# Nanobody variants against a cupin domain-containing protein

Target, a cupin domain-containing protein from Actinomycetes: MSIPPEAAAHDLAPHPEGGWYRRTWTSPVVVDTPRGARPSATAILYLLDGVSARHRVASAEVWLWHSGSPVELTVDDVPVVLDAARPQQVVGAGVWQSARLLGPEPALVSCVVSPGFDFADFEMA

Starting nanobody, numbered sequentially along its chain: QLQLVESGGGLVQAGGSMRLSCAASRNIIDSIVGWHRQAPGKQRELVAKIFGEMIYYADSVKGRFTISRDNTKNTVYLQMNSLKVEDTAVYYCAAFSASGLREYWGQGTQVTVSS

Modelled complex:
Amino acid sequence: MSIPPEAAAHDLAPHPEGGWYRRTWTSPVVVDTPRGARPSATAILYLLDGVSARHRVASAEVWLWHSGSPVELTVDDVPVVLDAARPQQVVGAGVWQSARLLGPEPALVSCVVSPGFDFADFEMA
Amino acid sequence: QLQLVESGGGLVQAGGSMRLSCAASRNIIDSIVGWHRQAPGKQRELVAKIFGEMIYYADSVKGRFTISRDNTKNTVYLQMNSLKVEDTAVYYCAAFSASGLREYWGQGTQVTVSS
């Protein structure tokens, strides 16, 4: 697995779904959920250099596109394109999602999960 | 194509320690690797899982069990301390790879904690 220069520049590590990430924020506010206590939100910086494999998270997730190639984000089998014209998309809790690049340059995004991400809530297809 | 082999199980007294190993037949750096257990008459439950620096423990084992991995040996470990009779189960190693879109399971290793 080759590390893209932009991933190295942002100190990103591999993500289980594909791509590269770093946790940038964990809300200090704690909320109760059916799965246990969670931060009210978490955020990552995420570099997509190929495919984000089909996965779901028990909390809602917001994708926030920043730069690079457009990203095709598939939400419950319905594709949407993230780019400068449409930089944001919400994926509902428990909804299957995947993503791919629509060009040669890696895409830089942020992902915000609320209630905050916990590895316990993460499932690959 | 991926084979997982658990080892290290056996009989141990309550309060004791044991380390389980899960040896993979190939590189598993791209895989989530988890330890699951199934006690007699109970459903299989996730105990711990690891991917890179992401680690999860079930509440029943937090503070007592430690999952770790050695990528040079393609091996994931479960260090089990302060063992209780209720930890008695068959322990299974499982791996899931994003690139393979498949889950792989070992055959299991018995852990028996005596009082």
């Amino acid at each position: 697995m080759s590390i893209p220069p932009e991933a190295a520049a942002h100190d990103l590590a591999p993500h289980p779904e594909g791509g590269w990430y770093r946790r940038t924020w964990t809300s200090p506010v704690v909320v109760d959920t059916p799965r246990g206590a969670r931060p009210s939100a978490t955020a990552i910086l995420y570099l997509l250099d190929g495919v984000s494999a089909r996965h779901r998270v028990a909390s809602a997730e917001v994708w926030l596109w920043h730069s690079g190639s457009p990203v095709e984000l598939t939400v419950d089998d319905v594709p949407v394109v993230l780019d400068a014209a449409r930089p944001q998309q919400v994926v509902g809790a428990g909804v299957w999602q995947s993503a791919r690049l629509l060009g040669p340059e890696p895409a830089l995004v942020s992902c915000v999960v609320s209630p905050g991400f916990d590895f316990a809530d993460f499932e690959m297809a | 194509q991926l084979q997982l082999v658990e080892s290290g199980g056996g009989l141990v007294q309550a309060g004791g320690s044991m380390r389980l190993s899960c040896a993979a037949s190939r590189n598993i750096i791209d895989s989530i690797v988890g330890w699951h257990r199934q006690a007699p008459g109970k459903q299989r439950e996730l105990v711990a899982k690891i991917f890179g620096e992401m680690i999860y423990y079930a509440d029943s084992v937090k503070g007592r069990f430690t999952i770790s991995r050695d990528n040079t040996k393609n091996t994931v470990y479960l260090q089990m301390n302060s063992l209780k009779v209720e930890d008695t189960a068959v322990y299974y190693c499982a791996a899931f790879s994003a690139s393979g879109l498949r889950e792989y399971w070992g055959q299991g290793t018995q852990v028996t904690v005596s009082s």

Every structure and binding outcome described here was predicted by computation, not measured.

## Round 1

The binder received valine in place of Ile32, a CDR1 residue that rested against the target's Pro16, Phe119 and Phe122. The variant came out behind the starting design in the prediction, with no reliable placement on the target. Valine is one carbon smaller and may have filled this hydrophobic patch less well.

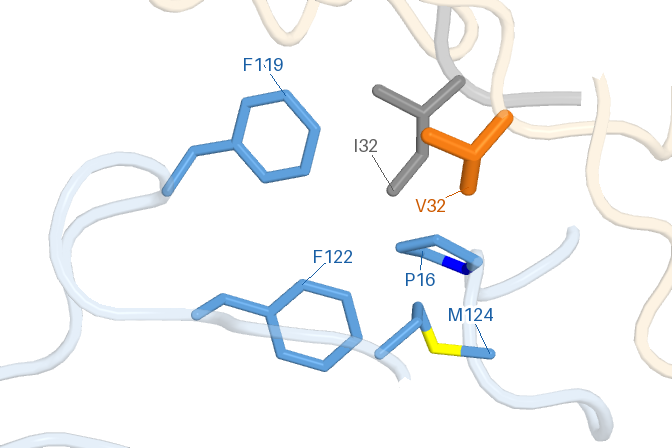
Valine (orange) in place of Ile32 (gray), with target Pro16, Phe119, Phe122 and Met124 in blue. In every panel, a dashed line is a polar contact in that particular model; some don't hold up in repeat predictions, and the text doesn't count them.

## Round 2

Leucine in place of Ile32 was paired with threonine in place of Val33, which, unlike its neighbor, had no consistent target contact. The prediction put the pair behind the start. No dependable binding geometry emerged, and neither mutation could be blamed individually.

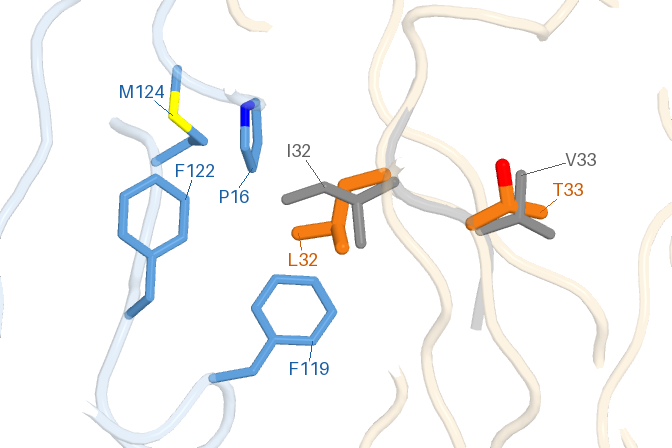
Leucine and threonine in place of Ile32 and Val33, overlaid on the earlier pose beside target Pro16, Phe119 and Phe122.

## Round 3

In CDR2, tryptophan went in place of Met54, which lay against the target's Pro16, Tyr21 and Phe119. This variant came out far behind in the prediction, and its position was uncertain. A rigid double ring may not fit where flexible methionine did.

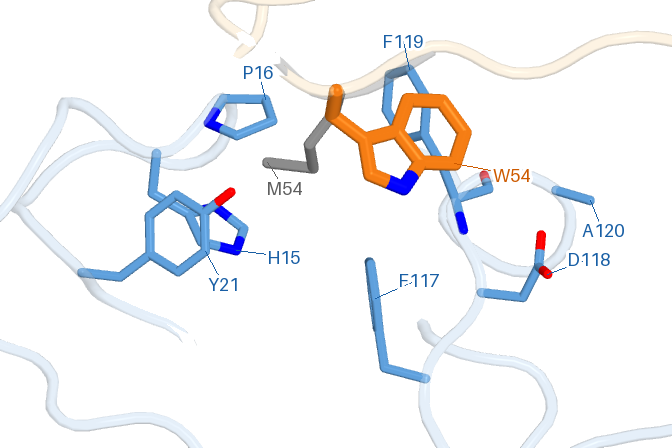
Tryptophan in place of Met54, overlaid on the earlier pose near target Pro16, Tyr21 and Phe119.

## Round 4

Serine was put in place of Lys49, which hydrogen-bonded to the backbone of target Phe119 and Phe122 and leaned on Phe119. In the prediction it fell far behind, without a settled pose. Serine is probably too short to reach those backbone atoms.

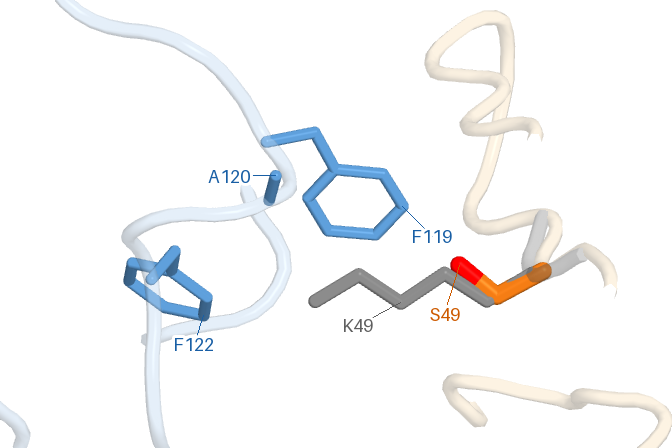
Serine in place of Lys49, overlaid on the earlier pose with target Phe119, Ala120 and Phe122.

## Round 5

CDR3 took arginine in place of Glu103, which had no stable contact with the target. The variant came out far ahead in the prediction and became the running best.

Arg103 hydrogen-bonded to the backbone of target Met124. Elsewhere, binder Asp30 gained contact with target Met1, and binder Phe96 and Leu101 with target Ala53, while Phe96 left target Ala125. The target's C-terminal stretch is acidic, so removing a negative charge nearby may have mattered as much as the new bond.

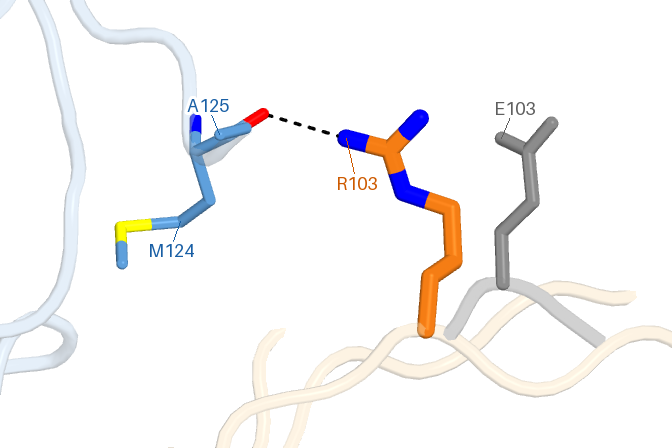
Arginine in place of Glu103, with target Met124 and Ala125.

## Round 6

This round combined tyrosine in place of Phe51 with glutamate in place of Met54. Both old residues touched target Pro16 and Phe119, and Phe51 also reached Pro14 and His15. The pair came out behind the running best in the prediction.

Tyr51 kept only Pro16 and Phe119, Glu54 kept only Phe119, and binder Asp30 lost target Met1. Added polarity probably suited this largely nonpolar surface poorly, though the two effects were not separated.

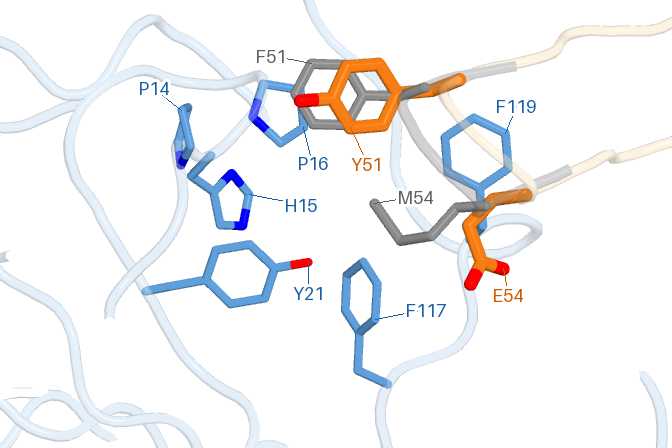
Tyrosine and glutamate in place of Phe51 and Met54, with target Pro14, His15, Pro16 and Phe119.

## Round 7

Methionine in place of Phe51 changed just the side chain spanning target Pro14, His15, Pro16 and Phe119. The prediction left it far behind, with no trustworthy pose. A flat aromatic ring likely covers the prolines better than a flexible chain can.

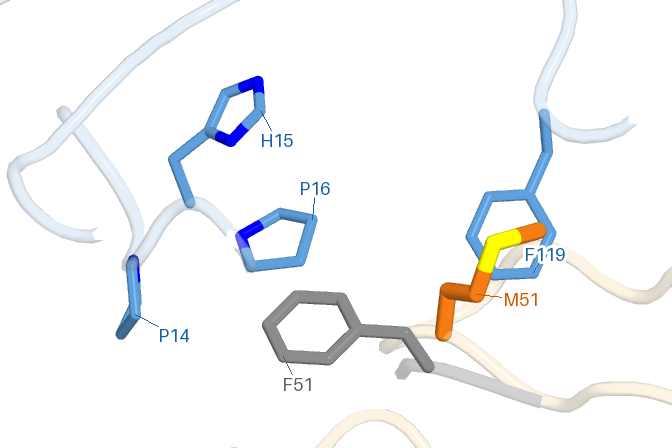
Methionine in place of Phe51, overlaid on the earlier pose by target Pro14, His15, Pro16 and Phe119.

## Round 8

Phenylalanine went in place of Ser31, a CDR1 residue without a lasting target contact. It came out behind in the prediction. The ring found no steady partner either, and binder Ile32 lost target Phe119 and Phe122, suggesting that the added bulk disturbed the loop.

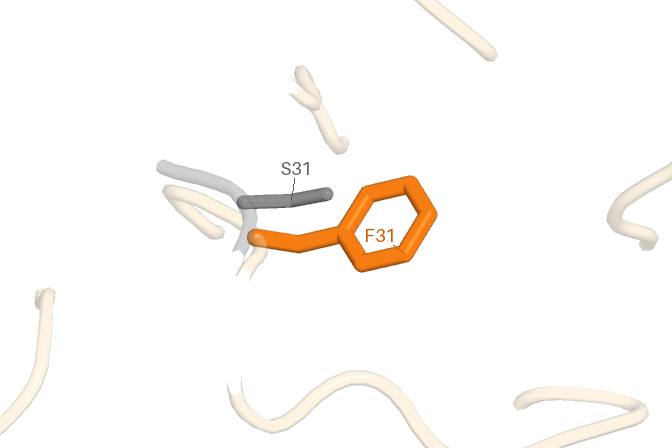
Phenylalanine in place of Ser31, with no target residue close enough to draw.

## Round 9

Asparagine was put in place of both Lys49 and Ala98. The lysine bonded to the backbone of target Phe119 and Phe122, while the alanine grazed target Pro16, Glu17 and Gly18. The result landed far behind in the prediction and could not be placed reliably. Losing lysine's reach could explain this, as in round 4, although Asn98 may have contributed.

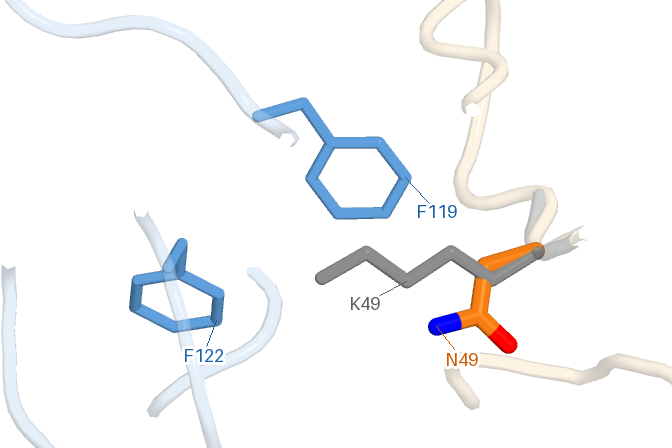
Asparagine in place of Lys49, overlaid on the earlier pose with target Phe119 and Phe122.

## Round 10

Isoleucine in place of Met54 came with phenylalanine in place of Tyr56. The methionine had touched target Pro16 and Phe119, and the tyrosine target Ala120. Together they came out far behind in the prediction, with no clear binding arrangement. Branching at position 54, the missing hydroxyl at 56, or both may have been responsible.

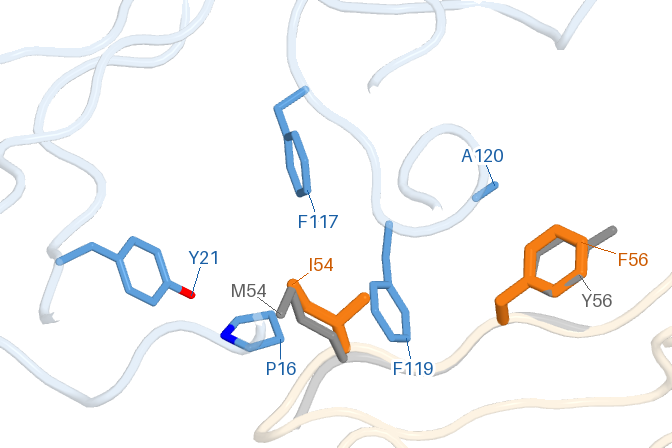
Isoleucine and phenylalanine in place of Met54 and Tyr56, overlaid on the earlier pose near target Pro16, Phe119 and Ala120.

## Round 11

Leucine in place of Ile32 was combined with glutamate in place of Gly100. The isoleucine contacted target Pro16, Phe119, Phe122 and Met124, whereas the glycine had no regular partner. In the prediction this variant came out far ahead, becoming the running best.

Leu32 touched only Phe119 and Met124, Glu100 made no steady contact, and binder Tyr56 gained target Phe119. These contacts do not readily explain so large a gain. Leucine had also appeared in round 2, so its companion mutation or the surrounding sequence apparently mattered.

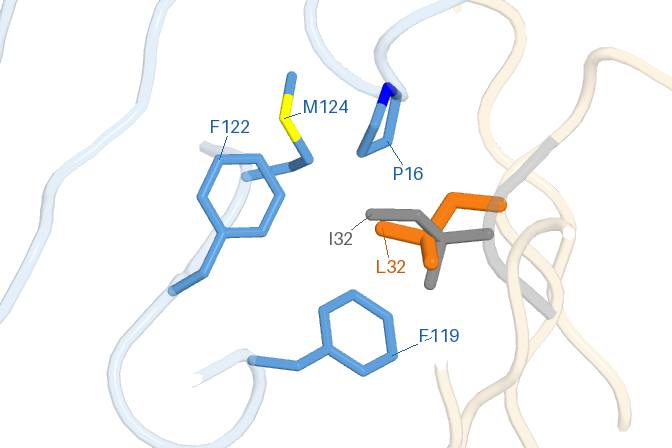
Leucine in place of Ile32, with target Pro16, Phe119, Phe122 and Met124.

## Round 12

Arginine went in place of Ile55, which only brushed target Phe119. The prediction had it about level with the running best, which was retained. Arginine brushed the same residue, suggesting that this side chain contributes little to the interface.

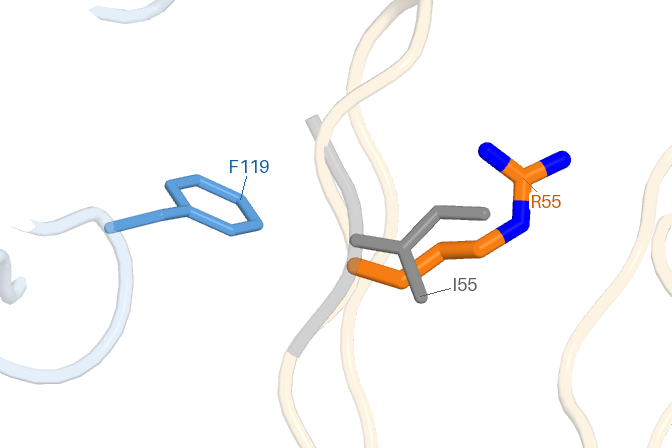
Arginine in place of Ile55, with target Phe119.

## Round 13

Serine in place of Asp30 accompanied asparagine in place of Phe51. The aspartate skimmed target Pro14, and the phenylalanine covered Pro14, His15 and Pro16. The pair finished far behind in the prediction, lacking a credible pose. Given round 7, loss of the ring was the likelier cause.

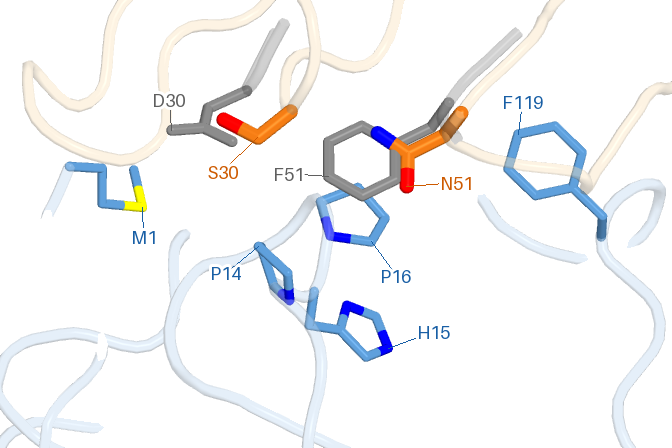
Serine and asparagine in place of Asp30 and Phe51, with target Met1, Pro14, His15 and Pro16.

## Round 14

The binder took asparagine in place of Asp30, which lightly touched target Pro14, and threonine in place of Arg103, which hydrogen-bonded to the backbone of target Met124 and Ala125. It came out roughly even in the prediction and was not carried forward.

Asn30 settled against Pro14, while Thr103 had no persistent contact. Either the two changes offset each other, or arginine's bonds mattered less than the absence of glutamate.

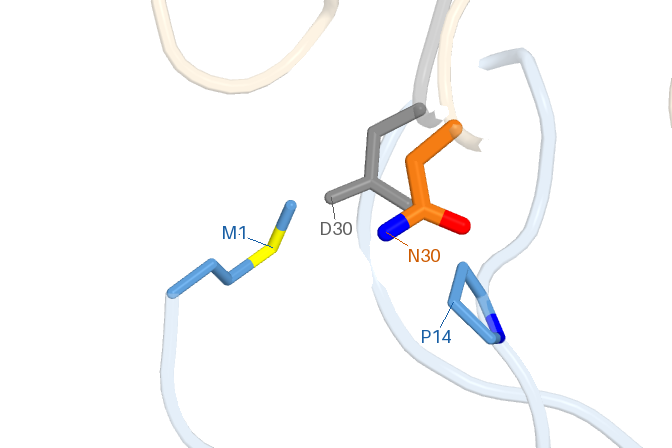
Asparagine in place of Asp30, with target Met1 and Pro14.

## Round 15

Alanine in place of Lys49 was joined by methionine in place of Ile55. The lysine still bonded to target Phe119 and Phe122, and the isoleucine grazed Phe119. The prediction placed this variant far behind and left its pose unresolved. Alanine's side chain cannot form hydrogen bonds, making it the more probable cause.

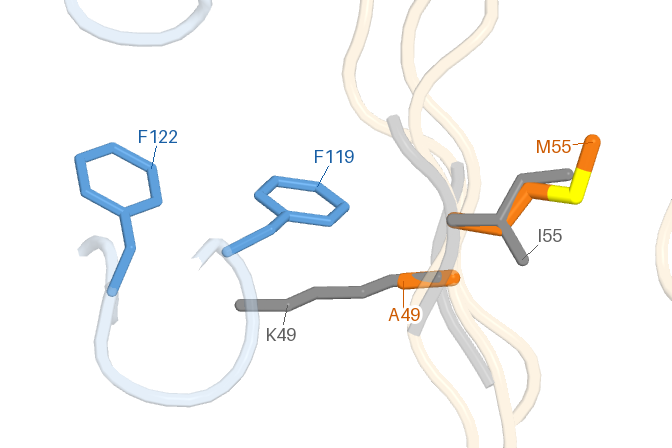
Alanine and methionine in place of Lys49 and Ile55, overlaid on the earlier pose with target Phe119 and Phe122.

## Round 16

Leucine went in place of Lys49, the partner of target Phe119 and Phe122, and tyrosine in place of Phe96, which sat against target Ala53 and Met124. This combination came out far behind in the prediction, with no secure placement. Leucine offers nonpolar bulk but lacks lysine's amino group, which probably mattered, though tyrosine's effect was not isolated.

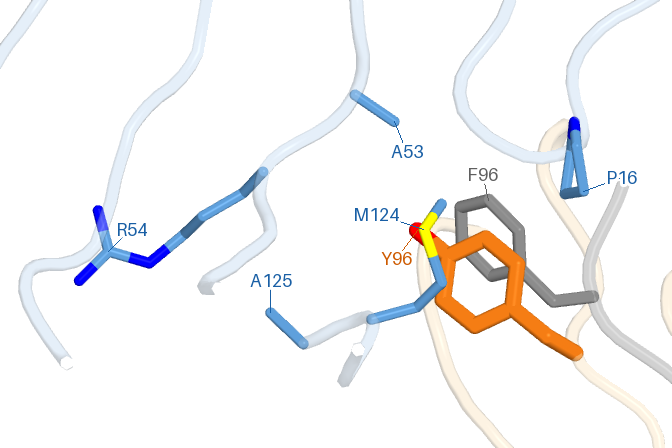
Tyrosine in place of Phe96, with target Ala53, Met124 and Ala125.

## Round 17

Phenylalanine was put in place of Ser99, a CDR3 residue that scarcely reached target Met1. The variant was about level in the prediction, so the running best stood. The ring did lie against Met1, but contact with a presumably mobile chain end may be worth little.

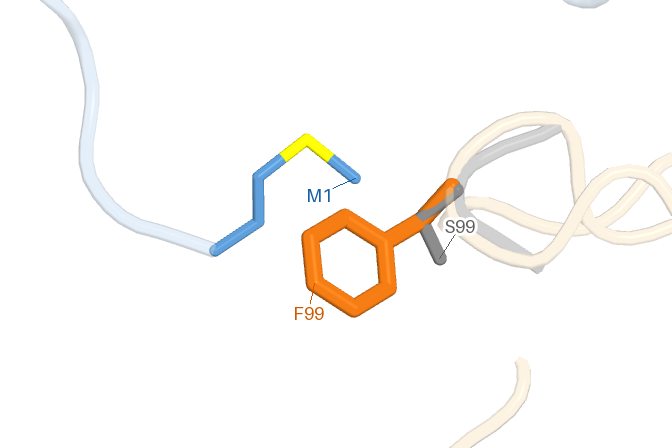
Phenylalanine in place of Ser99, with target Met1.

## What this target wants from a binder

The best design overall came from round 11 and carried Leu32, Glu100 and Arg103. It came out far ahead of the start in the prediction, with a confidently modelled interface.

Final nanobody: QLQLVESGGGLVQAGGSMRLSCAASRNIIDSLVGWHRQAPGKQRELVAKIFGEMIYYADSVKGRFTISRDNTKNTVYLQMNSLKVEDTAVYYCAAFSASELRRYWGQGTQVTVSS

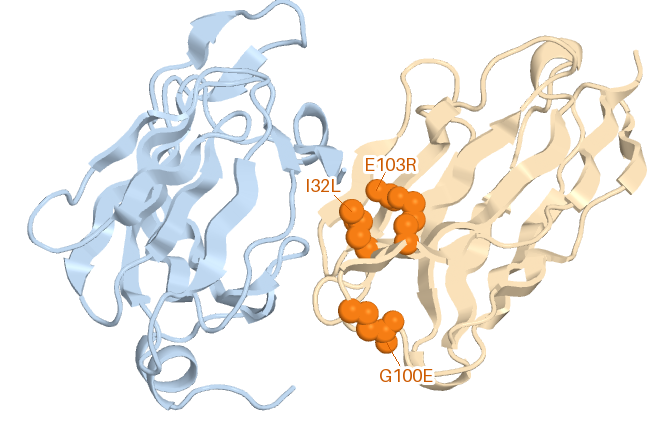
The final complex, with the target pale blue, the binder pale orange and side chains that differ from the start as orange spheres.

The predictions favored lysine at binder position 49, long enough to hydrogen-bond to the backbone of target Phe119 and Phe122. Every variant without it fell far behind. Around that anchor they favored hydrophobic packing: aromatic Phe51 over target Pro14, His15 and Pro16, flexible Met54 against target Pro16 and Phe119, and aliphatic Leu32 against target Phe119 and Met124.

The modelled interface also set Tyr56 on target Phe119 and Ala120, Phe96 on target Ala53 and Met124, Ala98 on target Glu17, and Leu101 on target Val51 and Ala53, though none of these binder residues was varied alone. At position 103, arginine was strongly preferred to glutamate, and threonine was tolerated alongside Asn30.

The predictions argued against valine at binder position 32, phenylalanine at 31, tryptophan at 54, losing the ring at 51, and making 51 and 54 more polar together. Peripheral positions 55 and 99 each accepted a very different side chain with little change in predicted binding.